# Fitting a helical minibinder to a DUF1415 protein

A surface that mixes oily side chains, charged groups and exposed backbone poses an awkward chemical problem. A binder has to displace water from the nonpolar parts while compensating any polar group it buries along the way. Here that surface belongs to a bacterial DUF1415 domain-containing protein, and its partner is a 93-residue minibinder.

Target sequence: MATSHKIIKQTKKWIADVVVACHFCPFAAQVIKEQKVHYEVDTQIAMDGCMDAVLRELIRLDGDNNIETTFLIFPEAFAQFDDFLDLVTLAEKLLKRKGYAGIYQLASFHPLYRFAGSTDSDAANYTNRSVYPMLHLLREASIDKALEHYKNPEDIPAANIAFAQEKGLSSMKTLRESCF

Starting binder: GERELVRELVREIEAVVRASGGRDAYALIYNEIISFAERHPELSAAERKRIQFRALEIFFDENRDLFASDRERNNVFYSLIGFFFGPLMFRSR

Predicted starting complex, target first:
Amino acid sequence: MATSHKIIKQTKKWIADVVVACHFCPFAAQVIKEQKVHYEVDTQIAMDGCMDAVLRELIRLDGDNNIETTFLIFPEAFAQFDDFLDLVTLAEKLLKRKGYAGIYQLASFHPLYRFAGSTDSDAANYTNRSVYPMLHLLREASIDKALEHYKNPEDIPAANIAFAQEKGLSSMKTLRESCF
Amino acid sequence: GERELVRELVREIEAVVRASGGRDAYALIYNEIISFAERHPELSAAERKRIQFRALEIFFDENRDLFASDRERNNVFYSLIGFFFGPLMFRSR
């Protein structure tokens, strides 16, 4: 559908121009090059429908080893960041209930993303300010493999903060907005 | 082993966060995650991440009383998850 194609195109552009280009994720270029990323657009508005989508995409990931990782994108739901956090909470509980804890992880992205203890004007928030609310579904095994190349991955967040703050709020905002 | 290190990290996080009465939990836990890495150079990055992630899960599940609400607790937890694990999430070979 043309709307889903546009949403996926915008998301890919944000990943390329922000995440990859700003080096927020040193390995993202390789994953994109290998084309093992599944992009799913879910137009549900109600929480129950969104949770059905989370389970469906976890099952898809579990059943298809050609998919390394999945972005589940919610263009119509969760305009408020607090409502999105409720989704994340329920999705984490779902992982546990279905026996997926330790097998899959979730990462979260949102247009109004704000790290706890931060203000809305902190440029560092832009590491996670995607075009649309979305969940990143990851295999624990893929994370373990990626970490083989890192001595101190705990330093990555501080480096990302420093880069985003040096680039500045206005520049990060403009860069993100270019992905619309 | 790894289970023992997980529980040790949980206890360390509990000690600092309970001393604050739950105030500044994000910053206190962030510092404990960094301190754990500094204290355990013998662990691989993958081993540290598994231990750190599991310790966070246990801490937030077992210490709900330190937060005014589930929403506040979840905001702190998922901010830490997004901060420490978000940048690595596009990786695979």

All structures and effects on binding below are a prediction model's informed guesses, not measurements. Each trial mutates the best design so far, called the reference, and is compared with it.

## Helix 4, helix 3 and the tail

Trial 1 makes Asn75→His in binder helix 4, and the variant is predicted to associate more readily than the starting design. The start cannot be placed reliably on the target, so the asparagine's role is unknown. The histidine nestles against target Phe81, Leu85, Arg114 and Ala116 and hydrogen-bonds to the Arg114 backbone. A flat ring with polar nitrogens plausibly suits a spot offering both nonpolar surface and exposed backbone. This variant becomes the reference.

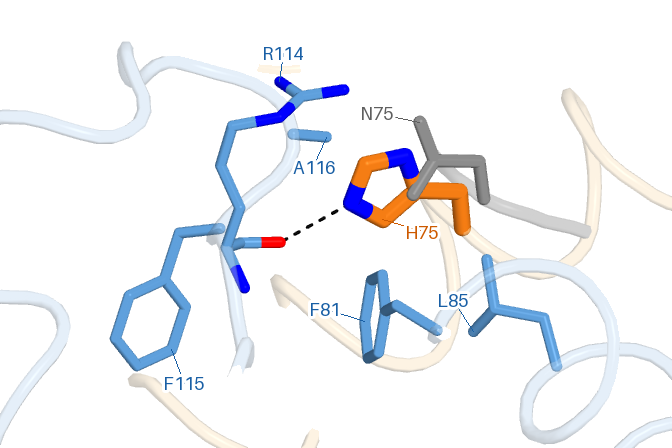
Asn75→His beside target Phe81, Leu85, Arg114 and Ala116, with the old side chain gray, the new one orange and target residues blue. Dashes in these pictures mark polar contacts in a single prediction; the text counts only contacts that most of the models share.

In trial 2, with Lys49→Glu in binder helix 3, predicted binding comes out weaker. The lysine forms a salt bridge with target Glu140 and lies against Ile143 and Leu147, whereas glutamate keeps only the Leu147 contact. Trading an attractive charge for a repulsive one, with less packing besides, is the likely cost. Lys49 stays.

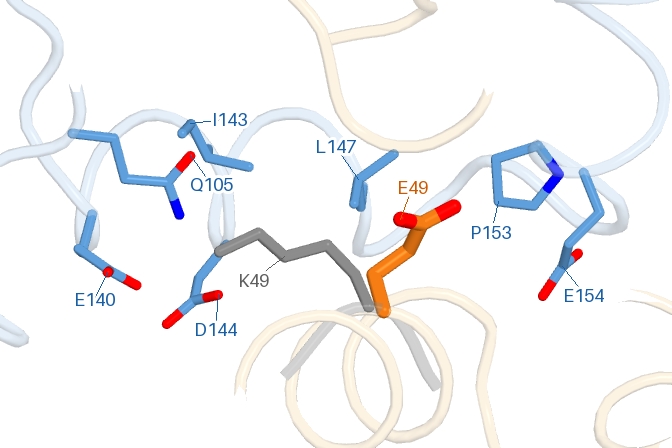
Lys49→Glu near target Glu140, Ile143, Asp144 and Leu147.

Under trial 3's Arg91→Glu, in the binder's tail, modelled affinity holds steady. The arginine has no consistent partner, and the glutamate only grazes target Gln30, Val31 and Glu68. Charge seems to matter little on a side chain this loosely engaged, and the reference is unchanged.

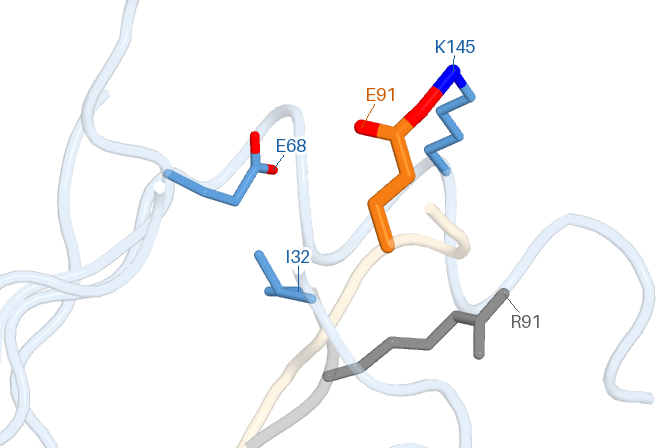
Arg91→Glu near target Ile32, Glu68 and Lys145, with the old binder overlaid on the new pose.

Trial 4 makes Arg93→Lys at the binder's C-terminus, giving a variant expected to associate about as readily as the reference. The arginine makes no lasting contact, and the lysine merely brushes target Glu34 and Lys145. With the charge preserved, there is apparently little to gain or lose. Arg93 is retained.

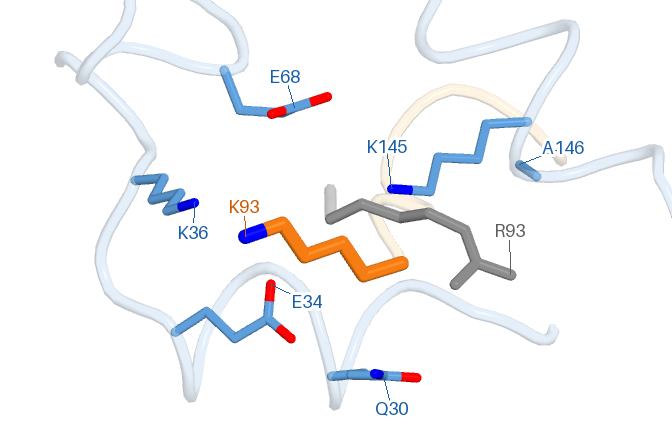
Arg93→Lys with target Glu34, Lys36 and Lys145.

With Arg71→Asn in binder helix 4, trial 5, computed binding comes out weaker. The arginine rests against target Asp82 and forms a salt bridge with Asp86, while asparagine manages only a hydrogen bond to Asp86. This acidic patch probably prefers a long, positive side chain to a short, neutral one, and Arg71 remains.

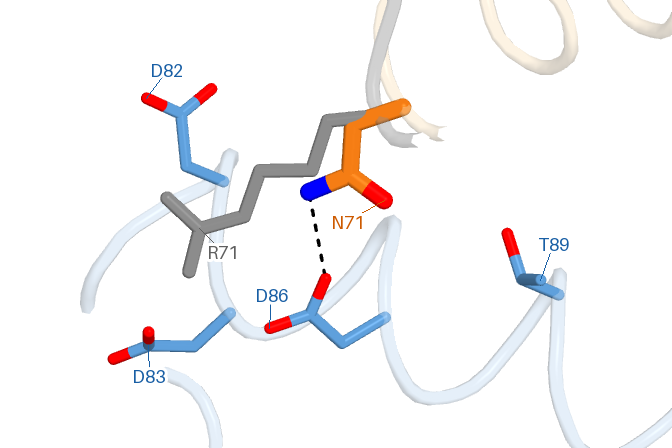
Arg71→Asn facing target Asp82, Asp83 and Asp86.

## Around target Phe115 and Pro157

Under trial 6's Phe83→Ala, in binder helix 4, predicted affinity goes up sharply. The phenylalanine contacts target Phe115, Pro157 and Ile161, and the alanine reaches only Pro157. The binder shifts, however, bringing its Gln52 against target Glu154 and its Met89 against target His136. One reading is that the rigid ring props the binder away from a better overall fit. Ala83 joins the reference.

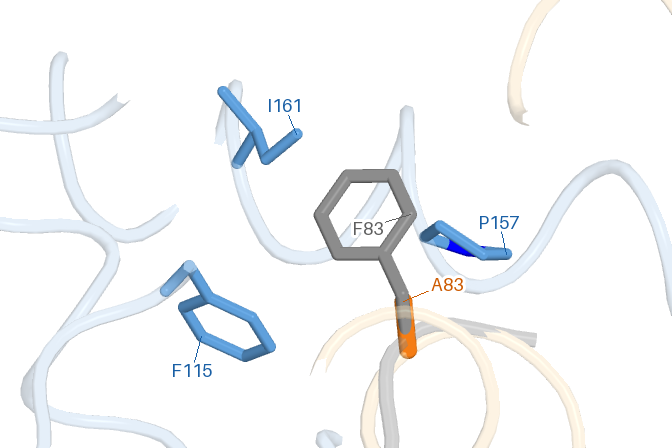
Phe83→Ala beside target Phe115, Pro157 and Ile161.

Trial 7 pairs Tyr26→Phe with Ala37→Leu in binder helix 2, and the variant is predicted to associate far less readily. Position 26 keeps its contact with target Ala116 and adds Phe115, while position 37 still touches target Glu154. Elsewhere, binder Gln52 loses its hydrogen bond and packing with Glu154, and binder Ala83 leaves target Pro157. Leucine may crowd the glutamate, but this trial cannot separate the mutations. Neither is kept.

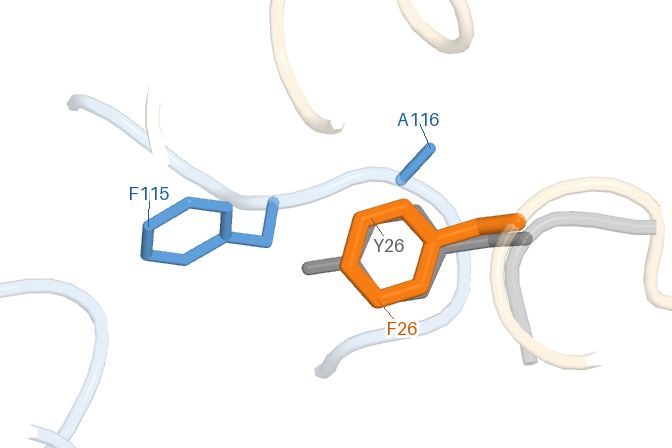
Tyr26→Phe beside target Phe115 and Ala116.

In trial 8, with binder Ala83→Asn, modelled binding comes out weaker. Asparagine touches target Phe115 as well as Pro157, but binder Tyr30 loses its hydrogen bond to the backbone of target Ala158. An amide is presumably costly to bury between nonpolar rings that offer it no hydrogen bond. Alanine stays.

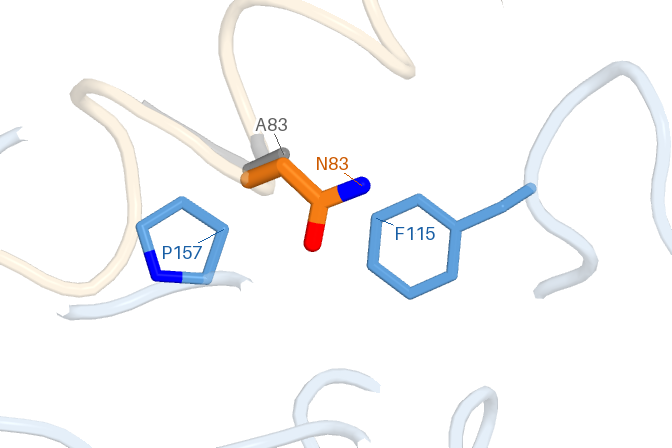
Ala83→Asn with target Phe115 and Pro157.

Under Gly82→Asp in binder helix 4, trial 9, computed affinity goes up. Glycine hardly reaches target Tyr113 and Phe115. Aspartate fits against target Ser108 and Tyr113, hydrogen-bonding to both side chains and to the Ser108 backbone. The carboxylate appears to find donors that glycine leaves unused, so adjacent binder positions can call for quite different chemistry. Asp82 is carried forward.

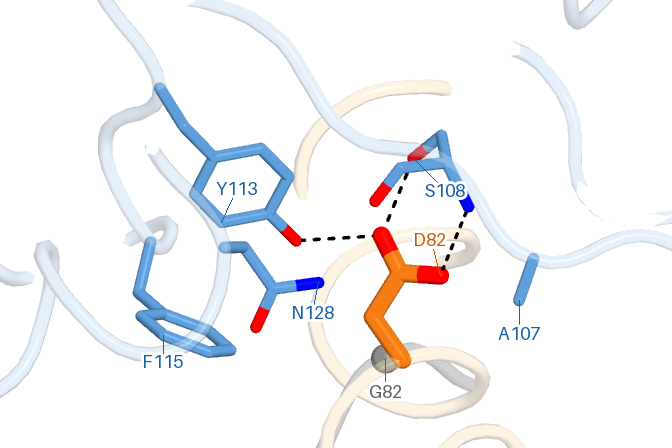
Gly82→Asp among target Ser108, Tyr113 and Phe115.

## Helix 3, the end of helix 4 and the adjoining loop

Trial 10 combines Phe53→Lys in binder helix 3 with Phe90→Tyr in the loop, and the variant is expected to associate more readily. Where Phe53 simply leans on target Gln105, lysine hydrogen-bonds to it and forms a salt bridge with Glu140. Position 90 moves from target Cys25 and Ala28 to Phe27, Lys145, Ala146 and His149, and its backbone hydrogen-bonds with target Ser142.

Binder Leu88 also gains contact with target Ala146 and Ile156, and the backbone of binder Phe85 bonds to Gln105. Better charge pairing, a reseated loop or both could explain the gain. Both mutations enter the reference.

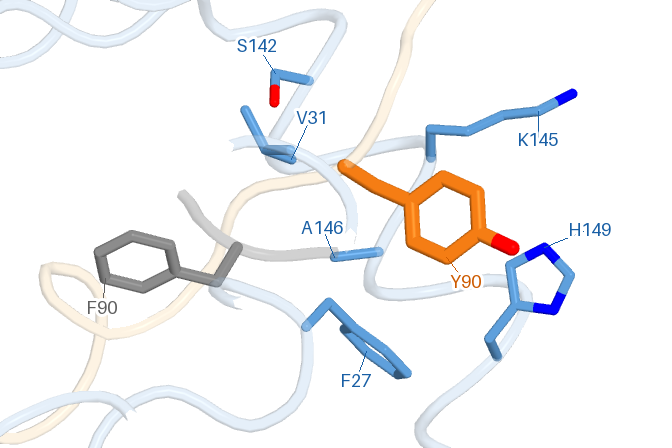
Phe90→Tyr near target Phe27, Ser142, Lys145, Ala146 and His149, with the old binder overlaid on the new pose.

With binder Ala83→Trp in trial 11, predicted binding comes out far weaker. Tryptophan reaches beyond target Pro157 to Phe115, Ala124, Asn160 and Ile161. Although binder Ile34 gains contact with target Glu154, binder Tyr30 loses its hydrogen bond, and binder Pro87 and Leu88 part from target Ile156 and Ile143, respectively. As with phenylalanine, a bulky, rigid ring seems to collect local contacts at the expense of the wider fit. Ala83 stays.

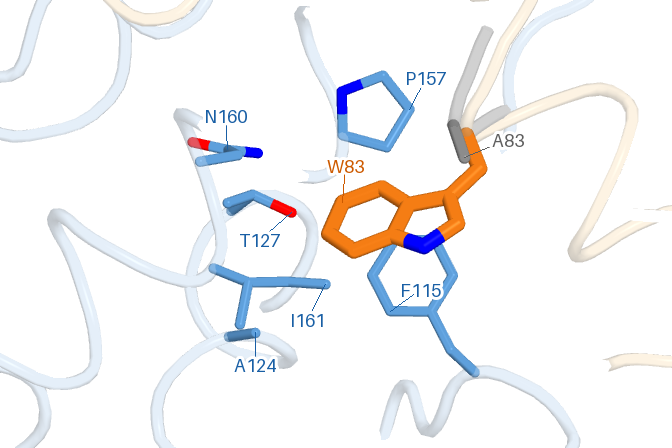
Ala83→Trp among target Phe115, Ala124, Pro157, Asn160 and Ile161.

Under trial 12's Ala37→Arg in binder helix 2 and Leu88→Ala in the loop, modelled affinity goes down. Arginine keeps the contact with target Glu154, touches Asn152 and adds salt bridges to Glu154 and Asp155. But where Leu88 covers target Ile143, Ala146, Leu147, Pro153 and Ile156, alanine only skims Cys25. Binder Ala45 and Met89 lose packing too. The loss of a hydrophobic anchor may outweigh the new salt bridges, though neither mutation is isolated. Both are dropped.

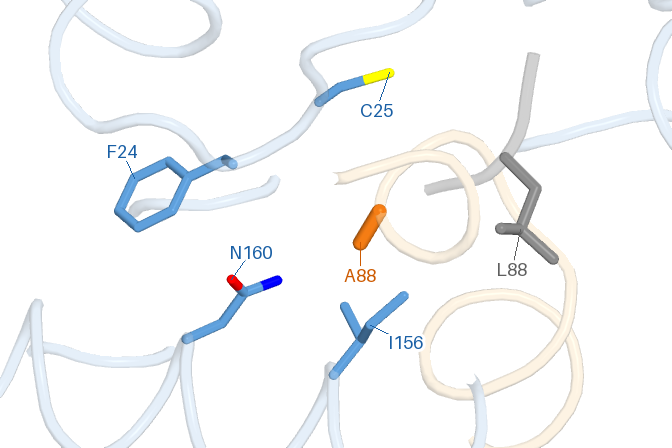
Leu88→Ala near target Phe24, Cys25 and Ile156, with the old binder overlaid on the new pose.

Trial 13 makes binder Leu88→Asp alone, and this variant is predicted to associate less readily. Of the leucine's partners, aspartate keeps only target Ile143, while adding packing and a backbone hydrogen bond with Phe27. Next door, binder Met89 comes away from target Cys25, Ala28 and Val31. A short, charged side chain is probably a poor cover for this oily patch, and the reference keeps Leu88.

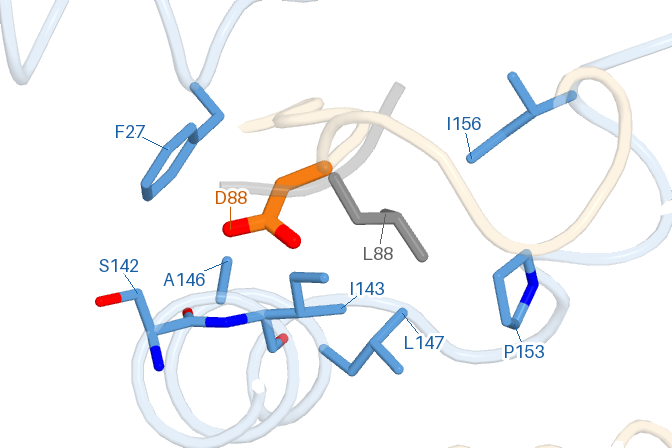
Leu88→Asp with target Phe27, Ile143, Ala146, Leu147 and Ile156.

In trial 14, with Phe84→Met in binder helix 4, computed binding comes out weaker. Phenylalanine spans target Glu154 and Pro157, but methionine meets only Glu154. Binder Ile34 gains a contact there, while binder Leu88 and Met89 lose part of their packing. Aromatic rings often sit well against proline, and this pairing may help position the loop that follows. Phe84 is retained.

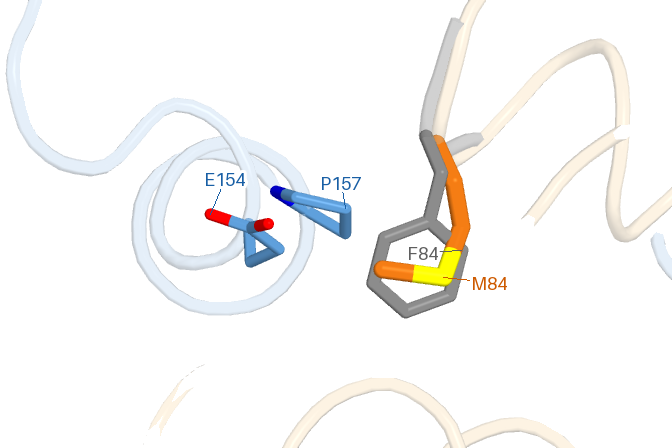
Phe84→Met beside target Glu154 and Pro157.

## Polar contacts and the Phe115 neighbourhood

Under trial 15's Asn74→Arg in binder helix 4 and Arg93→Pro in the tail, predicted affinity holds steady. Arg74 preserves the hydrogen bond and packing with target Thr89 and adds a salt bridge to Asp86. Proline removes a positive charge from near target Lys36 and just grazes Lys145. Other contacts form, including a hydrogen bond from binder Tyr78 to Thr89, but binder Leu88 loses some packing and binder Tyr90 loses a backbone bond with target Ser142. Gains and losses may cancel, and neither mutation is adopted.

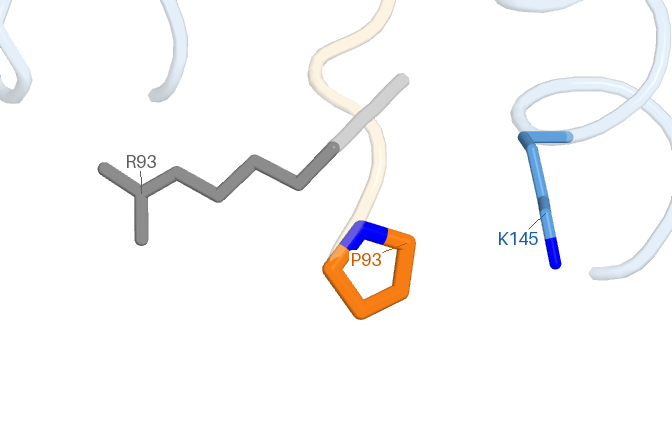
Arg93→Pro near target Lys145, with the old binder overlaid on the new pose.

Trial 16 makes Arg48→Ala in binder helix 3, giving a variant expected to associate less readily. Arginine hydrogen-bonds to the backbone of target Lys151 and forms a salt bridge with Glu154, whereas alanine finds no stable partner. Binder Lys49 also loses a salt bridge to target Asp144, and the loop sheds some packing. Arg48 seems to secure this stretch of the interface, and it stays.

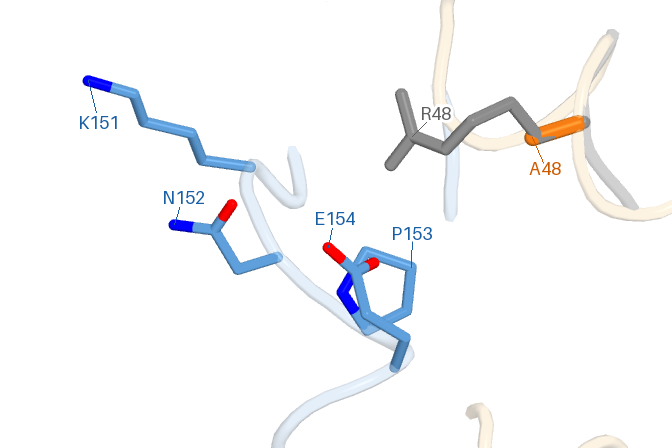
Arg48→Ala facing target Lys151, Asn152, Pro153 and Glu154.

With binder Tyr26→Phe alone in trial 17, modelled binding comes out about equal to the reference. Either ring rests on target Ala116, so the hydroxyl looks dispensable. That points toward Ala37→Leu as the problem in trial 7, although the reference has changed in between. Tyr26 remains.

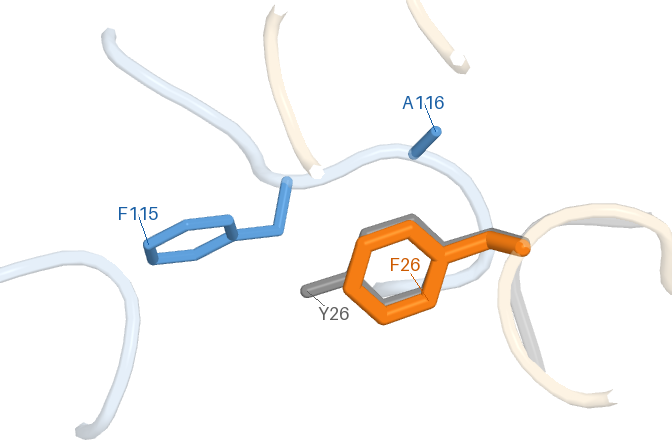
Tyr26→Phe with target Phe115 and Ala116.

Under trial 18's Ala83→Met in binder helix 4, computed affinity holds steady. Methionine extends from target Pro157 to Phe115 and Ile161, while binder Leu88 and Tyr90 give up some contacts. Phenylalanine touches the same target residues, so those contacts alone do not explain the different outcomes. A flexible chain may adapt where a rigid ring cannot. The reference keeps alanine.

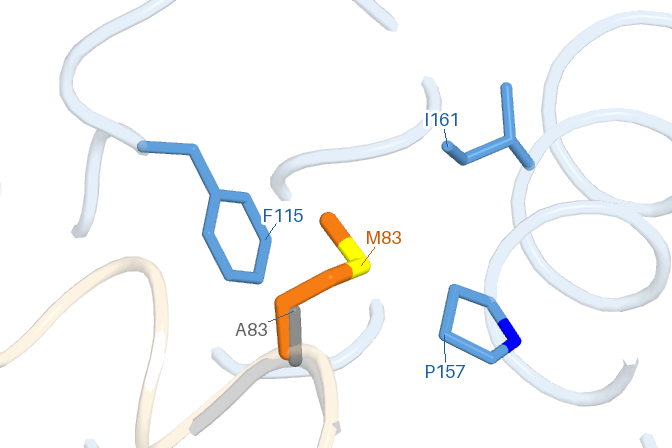
Ala83→Met beside target Phe115, Pro157 and Ile161.

## The whole interface

The best design overall comes from trial 10 and carries Phe53→Lys, Asn75→His, Gly82→Asp, Phe83→Ala and Phe90→Tyr. It is predicted to bind far better than the start, with a confidently modelled interface.

Final binder: GERELVRELVREIEAVVRASGGRDAYALIYNEIISFAERHPELSAAERKRIQKRALEIFFDENRDLFASDRERNHVFYSLIDAFFGPLMYRSR

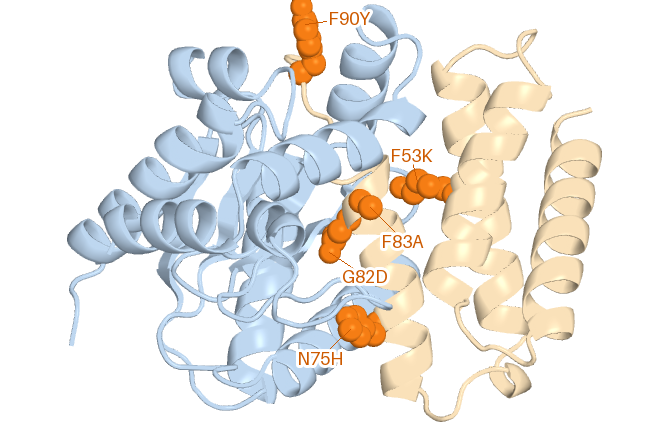
The whole final complex, with the target pale blue, the binder pale orange and side chains that differ from the start as orange spheres.

Along binder helix 4, the predictions favor a positive Arg71 against the target's aspartates, His75 for combined packing and backbone hydrogen bonding, Asp82 to engage target Ser108 and Tyr113, and an aromatic Phe84 against target Pro157. Binder position 83 does best with a small or flexible nonpolar side chain, alanine or methionine.

On binder helix 3, they favor positive side chains: Arg48 toward target Glu154, and Lys49 toward target Glu140 and Asp144. In the binder's loop, they favor hydrophobic Leu88 on the patch around target Ile143 and Leu147. Binder Lys53 and Tyr90 are supported only as a pair, while the changes tried at tail positions 91 and 93, and the loss of the Tyr26 hydroxyl, make little predicted difference.

The predictions argue against aromatic rings or a polar amide at binder position 83, an acid at 49 or 88, methionine at 84, and short, neutral replacements for the arginines at 48 and 71. Larger side chains at 37 are also suspect, though they appear only alongside other mutations.